Nanobody mutations modelled against a pectate lyase superfamily protein

The target was a pectate lyase superfamily protein domain-containing protein from Asparagus officinalis, possibly one domain of the full protein: MDPSKFLILSILTLLTHNCSCQSVPSHNEEGHRVVSVDDHFAKGDGATDDSKAFKKAWKETCSSSVSAVLVVPKRRRYLLEQLNFTGPCKSPVTFLIKGTLAAPLNRSEWNDKNRRLWIVFDSVRNLVVKGGGTINGNGHIWWQNSCKRNKTLPCIGAPTALTFVSCNYLRVKNLRIKDSQQFHVVVKDSREVKLSKLFIHAPEKSPNTDGIHLDHASNVVIRNCEIRTGDDCISIWTGSKNVRVHKIFCRNLETWMDPFVTQ

The binder was a nanobody, its residues numbered sequentially along the chain, and the starting sequence was: QVKLEESGGGLVQAGGSLRLSCAASGSISSETDIGWFRQAPGKEREFVADIFLLIGYKYYADSVKGRFTIYRDNYKNTVYLQMNSLKPEDTAVYYCNADDADVWKQYWGQGTQVTVSS

Co-folded model of the target and the binder:
């Protein structure tokens, strides 16, 4: 059995300078701002394009003068086209995904200019993304037509499901990220990053469904994740530094993994 | 281990009020939704209301919005459901639910009967 993939780690003191409130403050509404995508008329029915509602909710959240939480409500399914959540924000933001974000089911809903990235967070400092919800790339429509799978098909890249670019002091935790079109999570040009308690799943035979890619990312901790996809669990590219990987379950590992990652 | 204990159910006339309580014991993280589901005879269990403890975010089913209020005791892990303007259609067993995203687990209470007579 091959050894598990272990990444080169440096011991660094991890500092968390932003705080997601652990409890409701005594001034609940004045201690943080809560914005729901449903307050901006998202339908949450899995069929209506909710992208405009999400853009409006983001604008309100990112412009808040106090720490703010953008809520994606539980038990609802939001169809989103390619979407950028761009900073800088005025205060720390928590993107609270309790429901499901779903990618389009038809490749014709993607055009040549936007088909490389689905959900992007760009230049958002002190961002927290969590909530126990699901990000569903609906990747099967891309896998069926992959040239890696069928040599007669054109080699056209599929979108990465979730990308963080220039997001310093980033925390991503407690999410199910499934069936990405290509890569599940990419962290690029970012420092002070914590990824934890992520369930990243795609079929074993899905092409190019890498779990986590780091590209020019520094001071990164990845821990307590379960990654069962059709390609690499964690890939660290040139320019990334001081990456610690701990308690990761990877499909097809020939070594043990810490059983912290359970359903 | 989390344990949920419901109380406050009973028989009430239409238009009346009841308050349900759910006391949670054990390790409850702030990243927990605590709330209520109900199940009428012959029907599937349906969501009623919950509160996300970390930020106090409240969510209601359309069928109870404006009549029911969920809230939390600031001094203990107890969540209340104030049910006003009760209708016979509200008759069901009401179950407390805690959904802890931090550990990926759900917990259920034993249920309390609410009966609304016409």
């Amino acid at each position: 059995m091959d050894p598990s993939k272990f990444l080169i780690l440096s011991i660094l003191t991890l500092l968390t300078h932003n705080c997601s409130c652990q409890s409701v403050p005594s001034h609940n509404e004045e201690g943080h701002r809560v914005v729901s995508v449903d307050d901006h008329f998202a339908k949450g029915d899995g069929a209506t394009d909710d992208s405009k509602a999400f853009k409006k909710a983001w604008k309100e959240t990112c412009s808040s003068s106090v720490s703010a939480v953008l809520v994606v409500p539980k038990r609802r399914r939001y169809l989103l086209e390619q979407l950028n959540f761009t900073g800088p924000c005025k205060s720390p933001v928590t993107f609270l995904i309790k429901g499901t974000l779903a990618a389009p089911l038809n490749r014709s809903e993607w055009n040549d200019k936007n088909r490389r990235l689905w959900i992007v967070f760009d230049s958002v400092r002190n961002l927290v993304v969590k909530g126990g919800g699901t990000i569903n790339g609906n990747g099967h429509i891309w896998w069926q037509n992959s040239c890696k799978r069928n040599k007669t098909l054109p080699c056209i890249g599929a979108p990465t499901a979730l990308t963080f670019v220039s997001c310093n002091y980033l925390r991503v935790k407690n999410l199910r990220i499934k069936d990405s079109q290509q890569f599940h999570v990419v962290v690029k040009d970012s420092r002070e990053v914590k990824l934890s308690k992520l369930f990243i799943h795609a079929p074993e035979k899905s092409p190019n469904t890498d779990g986590i890619h780091l590209d020019h990312a520094s001071n990164v901790v990845i821990r307590n994740c379960e990654i069962r996809t059709g390609d690499d669990c964690i890939s660290i590219w040139t320019g990334s530094k001081n990456v610690r990987v701990h308690k990761i379950f990877c499909r097809n590992l020939e070594t043990w993994m810490d059983p912290f990652v359970t359903q | 281990q989390v344990k949920l204990e419901e109380s406050g159910g009973g028989l009430v006339q239409a238009g009346g009020s009841l308050r349900l309580s759910c006391a949670a014991s054990g390790s409850i993280s702030s990243e927990t939704d605590i709330g209520w589901f109900r199940q009428a005879p012959g029907k599937e269990r349906e969501f009623v209301a919950d509160i996300f403890l970390l930020i106090g975010y409240k969510y209601y089913a359309d069928s109870v919005k404006g009549r029911f209020t969920i809230y939390r005791d600031n001094y203990k892990n107890t969540v209340y459901l104030q049910m006003n303007s009760l209708k016979p259609e509200d008759t069901a067993v009401y179950y407390c639910n805690a959904d802890d995203a931090d550990v990926w687990k759900q917990y259920w209470g034993q249920g309390t009967q609410v009966t609304v007579s016409s």

Everything said here about structure and binding, outcomes included, came from computed models and not from laboratory measurement.

The first step was a mutation of Y to L at position 57, in CDR2 of the nanobody. In the starting design Y57 lay against the target's S36 and V71. The predicted affinity conferred by Y to L at position 57 exceeded that of the starting design, so L57 was carried forward. In the new model L57 kept its contact with V71 and gave up S36, the binder settled into a somewhat different pose, and the side chain of W104 gained a hydrogen bond to the backbone of the target's K197. A likely reason is that leucine, being wholly nonpolar, suits a valine neighbour better than tyrosine with its polar hydroxyl.

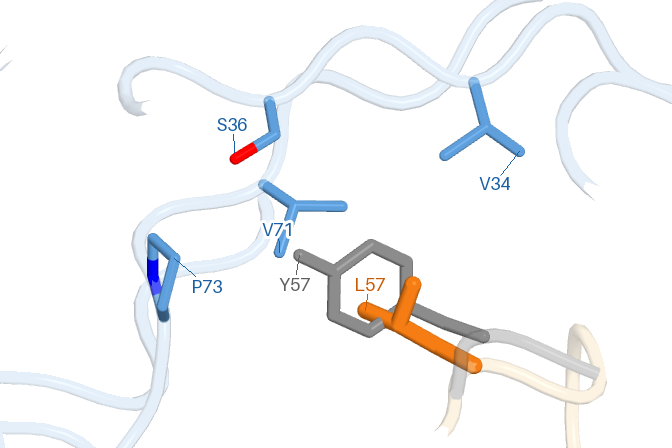
Y to L at position 57, with the old side chain in gray, the new one in orange and the target's V34, S36, V71 and P73 in blue. In every panel, a dashed line is a polar contact in that particular model; only those that persist from model to model count as bonds in the text.

The next step changed W to D at position 104, in CDR3. W104 covered a broad patch of the target made up of G132, N174, L175, R176 and F199, and its side chain also held the hydrogen bond to the backbone of K197. The predicted outcome of W to D at position 104 was a large loss of binding to the target, and W104 stayed. The model did not place D104 with any confidence, so its contacts could not be read. The loss probably reflects size and aromaticity: aspartate is small and charged, and cannot cover the surface that tryptophan covered.

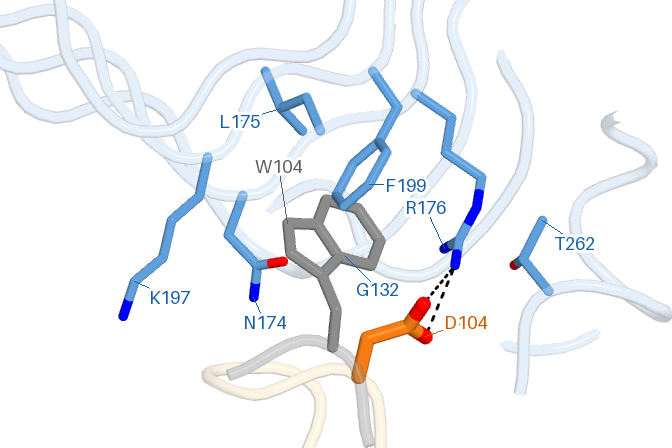
W to D at position 104, shown with the target's G132, N174, L175, R176, K197, F199 and T262.

The following step was L to P at position 54, in CDR2. L54 sat at the edge of the interface, with only a marginal contact to the target's K130. The predicted affinity of the L to P variant, set against the working design, came out behind, and the mutation was dropped. P54 made an equally marginal contact with E30 instead, and the pose moved. D102 now lay against K197, but E31 and D102 both lost their salt bridges with K173, and I55 came away from V34. The lost charge pairs with K173 are the likeliest cause.

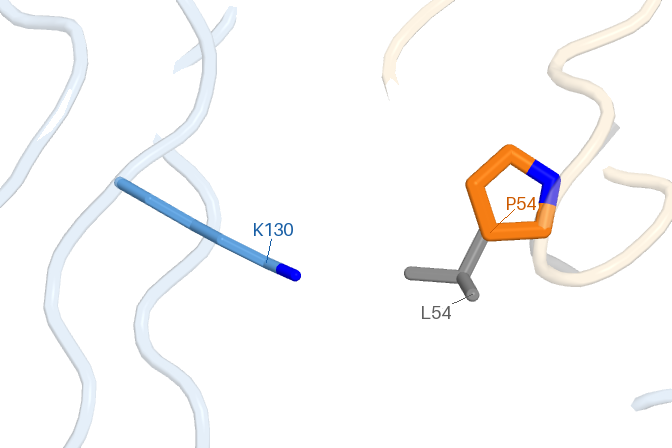
L to P at position 54, shown with the target's K130.

Two mutations came together in the next step: D to H at position 50, in CDR2, and D to G at position 102, in CDR3. D50 formed a salt bridge with the target's R75. D102 formed salt bridges with K173 and K197, and its backbone hydrogen-bonded to N174 and K197. Regarding the target, the double variant was predicted to be a far worse binder than the working design, and neither mutation was kept. H50 lay against K74 and hydrogen-bonded to R75, while G102 had only slight contact with N174 and K197. The pose shifted too, and although E31 gained a hydrogen bond to N174, A101 lost its backbone hydrogen bond to that residue and W104 lost both its hydrogen bond to K197 and its contact with F199. Removing two negative charges from a lysine- and arginine-rich surface probably hurt, but the step cannot say how much each mutation contributed.

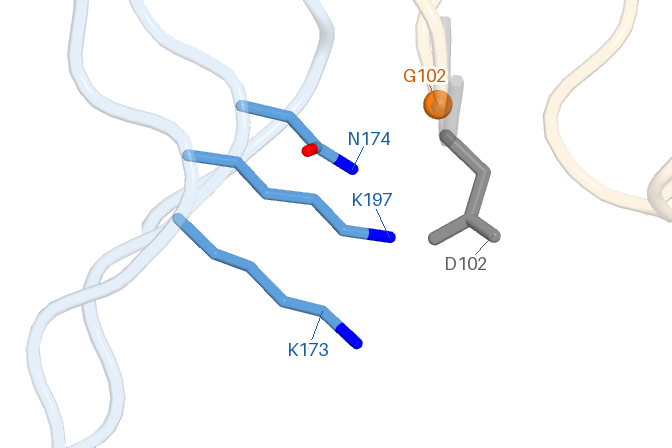
D to G at position 102, one of the two mutations in this step, shown with the target's K173, N174 and K197.

Next came F to D at position 52, in CDR2. F52 rested on the target's L96 and on K98. Predicted affinity for the F to D variant went down sharply, and F52 was retained. No reliable placement of D52 emerged, so there were no new contacts to compare. Aspartate could in principle have attracted K98, but it has no greasy surface to offer L96, and that is the probable cost.

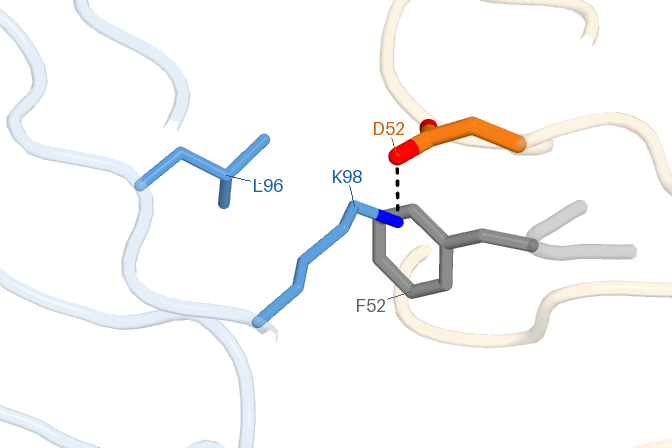
F to D at position 52, shown with the target's L96 and K98.

The mutation in the next step was A to V at position 101, in CDR3. A101 touched the target through a hydrogen bond from its backbone to N174. The predicted affinity conferred by A to V at position 101 exceeded that of the working design, and V101 joined L57 in the design carried forward. The backbone hydrogen bond remained, and the larger side chain now also lay against G131, G132 and N174, with some shift in the pose. The gain probably came from valine filling space that alanine was too small to reach.

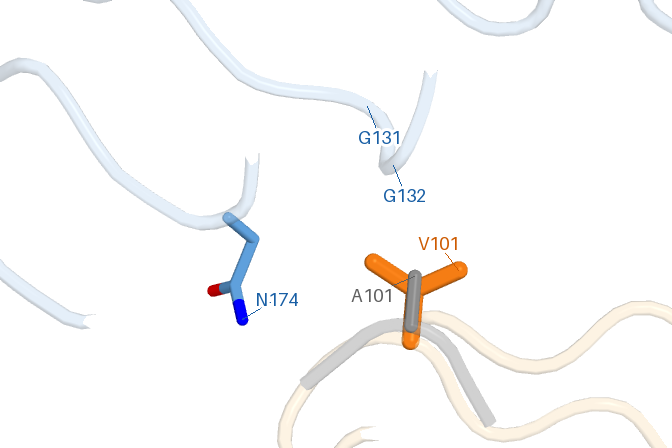
A to V at position 101, shown with the target's G131, G132 and N174.

The next step was D to F at position 33, in CDR1. D33 formed salt bridges with two lysines of the target, K74 and K98. The predicted outcome of D to F at position 33 was a large loss of binding to the target, and D33 stayed in place. The position of F33 was too uncertain for its contacts to be trusted. Phenylalanine carries no charge, so the likely reason is that nothing remained to pair with the two lysines.

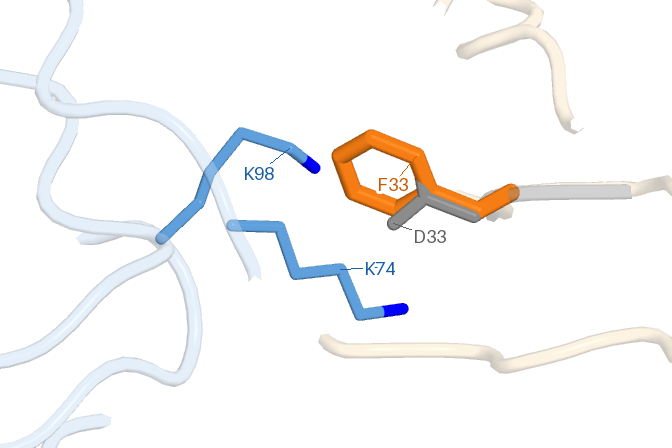
D to F at position 33, with the variant laid onto the earlier design's pose and the target's K74 and K98 shown.

Y to W at position 59, in CDR2, followed. Y59 lay against the target's P73. The predicted affinity of the Y to W variant, set against the working design, came out behind, and Y59 was kept. W59 lay against P73 just as tyrosine had, though the pose shifted. The listed contacts do not explain the loss; the greater bulk of tryptophan may have been hard to accommodate, but that is only a guess.

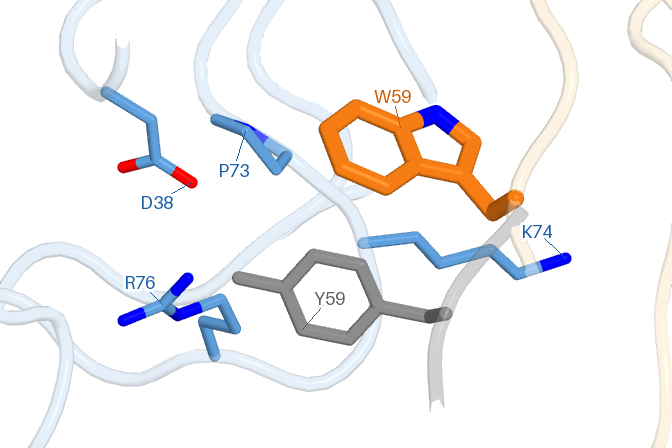
Y to W at position 59, shown with the target's D38, P73, K74 and R76.

The next mutation was I to L at position 55, in CDR2, where I55 lay against the target's V34. Regarding the target, the I to L variant was predicted to be about as good a binder as the working design, and with no advantage to it, I55 was kept. After a shift in pose, L55 lay against V69 in place of V34. One nonpolar side chain had replaced another of the same size, and one valine contact another, which probably accounts for the even result.

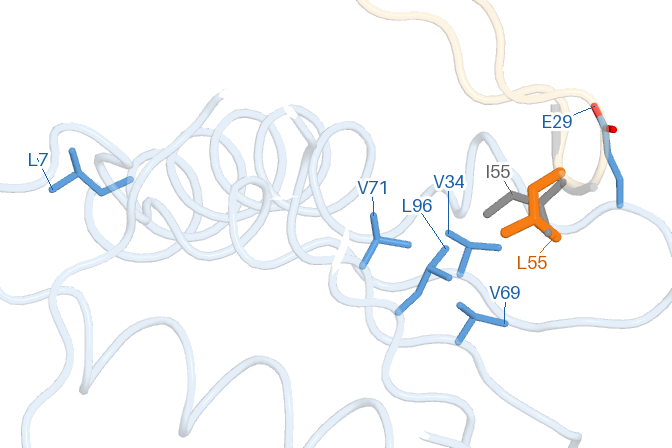
I to L at position 55, shown with the target's L7, E29, V34, V69, V71 and L96.

A second pair of mutations came next: D to S at position 33, in CDR1, and L to M at position 53, in CDR2. D33 still held its salt bridges with K74 and K98, while L53 had only a faint contact with the target's L7. Predicted affinity for the double variant went down by a wide margin, and both mutations were set aside. Neither S33 nor M53 was placed confidently. The loss of the negative charge at 33 is the likelier cause, since L53 had so little contact to lose, but this step alone could not separate the two.

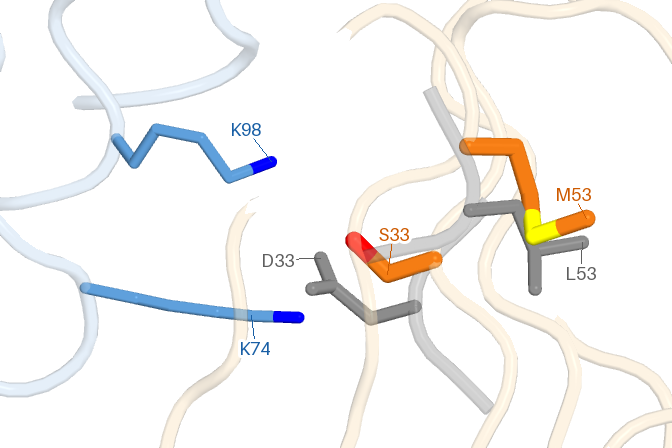
D to S at position 33 together with L to M at position 53, shown with the target's K74 and K98.

Position 52 in CDR2 came up again, this time as F to H, with F52 still resting on L96 and K98. The predicted affinity conferred by F to H at position 52 trailed far behind that of the working design, and F52 stayed. H52 kept only a slight contact with K98 and none with L96. The pose moved, E31 lost its salt bridge with K173, and V101 no longer lay against N174. Histidine is aromatic but smaller and more polar than phenylalanine, and so probably a poor partner for L96.

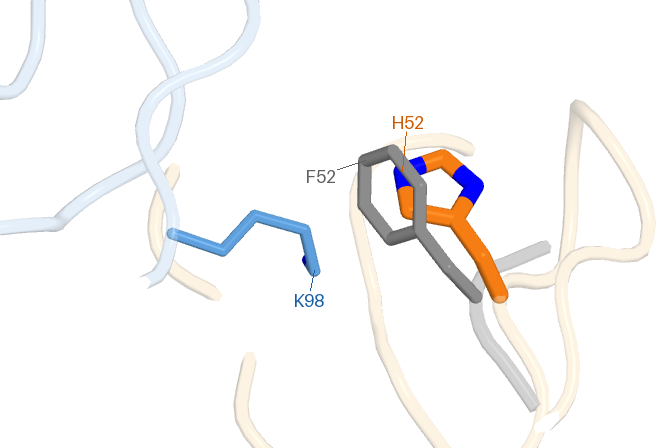
F to H at position 52, with the old binder laid onto the new pose and the target's K98 shown.

The next step returned to position 59 in CDR2 with Y to M, where Y59 lay against P73. The predicted outcome of Y to M at position 59 was a gain in binding to the target, and M59 was carried forward with L57 and V101. M59 had only light contact with P73 and R75, less than tyrosine had made, and the pose shifted. The contacts therefore do not account for the gain.

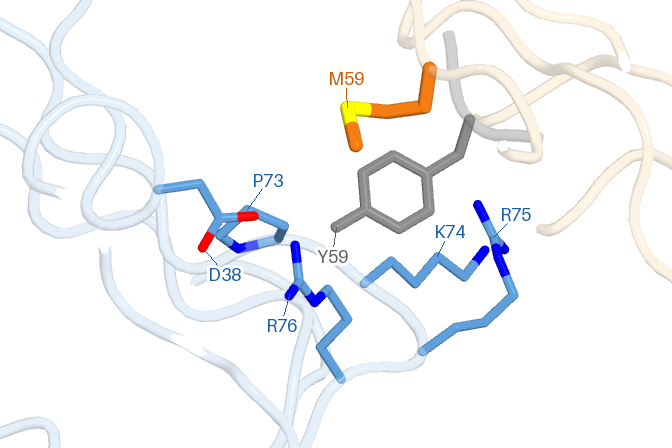
Y to M at position 59, shown with the target's D38, P73, K74, R75 and R76.

L to Y at position 54, in CDR2, was next. L54 made only marginal contacts, with the target's E30 and K130. The predicted affinity of the L to Y variant, set against the working design, came out about even, and L54 was kept. Y54 was similarly marginal, near H32 and K130, and E31 lost its salt bridge with K173. Tyrosine brought no charge to offer K130, which may be why nothing was gained; why the lost salt bridge carried no visible cost is unclear.

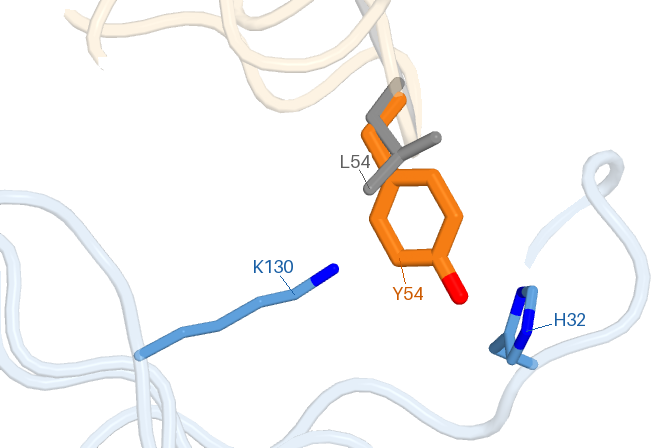
L to Y at position 54, shown with the target's H32 and K130.

The step after that paired L to E at position 54 with M to Y at position 59, both in CDR2. The second restored the starting residue. L54 was still marginal beside E30 and K130, and M59 had its light contact with P73 and R75. Regarding the target, the double variant was predicted to be a better binder than the working design, so E54 and Y59 were both carried forward. E54 formed a salt bridge with K130, Y59 lay against P73 again, and the pose shifted. The new charge pair is a plausible source of the gain, but the two mutations were not tested apart.

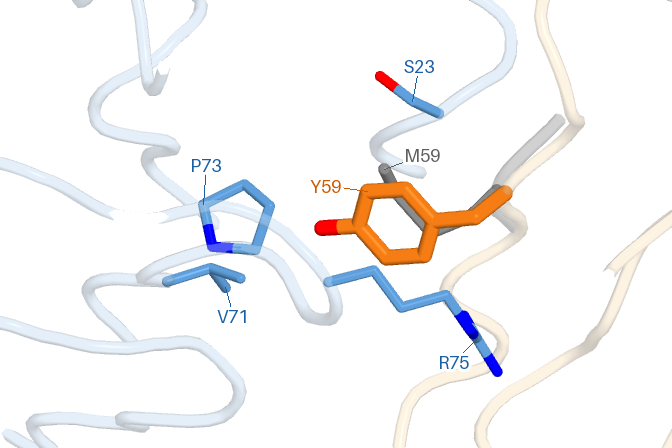
M to Y at position 59, one of the two mutations in this step, shown with the target's S23, V71, P73 and R75.

D to S at position 33, in CDR1, was then tried by itself, against the same salt bridges with K74 and K98. Predicted affinity for the D to S variant went down sharply, and D33 was kept. S33 made a hydrogen bond to K98 and nothing to K74. E31 gained a hydrogen bond to N174, but I55 came away from V34, and V101 lost its contact with G131 and its backbone hydrogen bond to N174. Serine is polar but uncharged, so it probably could not replace an aspartate facing two lysines.

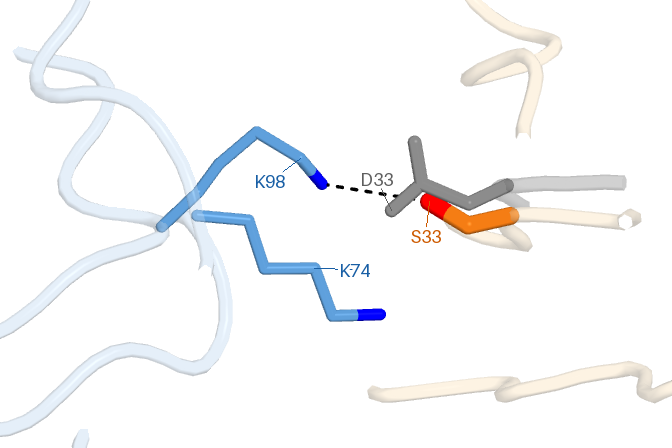
D to S at position 33, shown with the target's K74 and K98.

The best design overall was therefore the one carrying L57, V101 and E54, with the original Y59 back in place. It was predicted to bind far better than the starting nanobody, and its sequence was: QVKLEESGGGLVQAGGSLRLSCAASGSISSETDIGWFRQAPGKEREFVADIFLEIGLKYYADSVKGRFTIYRDNYKNTVYLQMNSLKPEDTAVYYCNADDVDVWKQYWGQGTQVTVSS

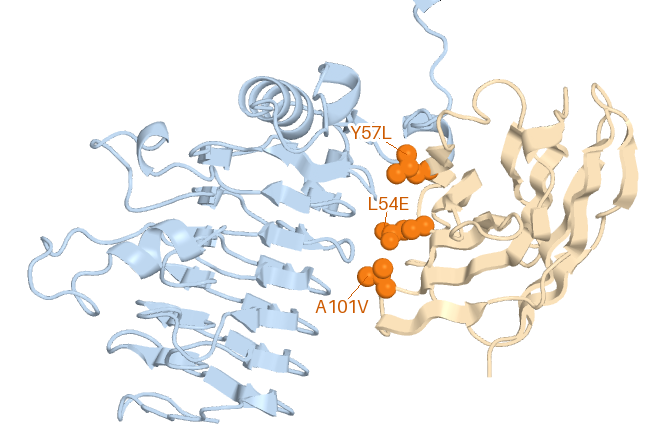
The whole final complex, with the target in pale blue, the binder in pale orange and the side chains that differ from the start as orange spheres.

Taken together, the predictions favor a binder that meets this target's many lysines and arginines with negative charge. D33 was the clearest case: facing K74 and K98, neither phenylalanine nor serine could stand in for it. D50 and D102 appeared to play similar parts opposite R75 and opposite K173 and K197, though they were only changed together. Glutamate at 54, within reach of K130, looked favorable, with the doubt that it arrived alongside a change at 59; proline there was unfavorable and tyrosine neutral.

Between the charges, the predictions favor nonpolar and aromatic side chains. Position 52 wanted phenylalanine over L96 and K98, not aspartate or histidine. Position 104 wanted a large aromatic such as tryptophan, not a small charged residue. Leucine suited 57 beside V71, valine suited 101 beside G131, G132 and N174, and isoleucine and leucine served about equally at 55. Position 59 remained unsettled: tryptophan was unfavorable, while methionine beat tyrosine in one setting and tyrosine returned in a better design alongside E54. What the predictions most advise against is removing the charge at 33 or putting a small or polar side chain at 52 or 104.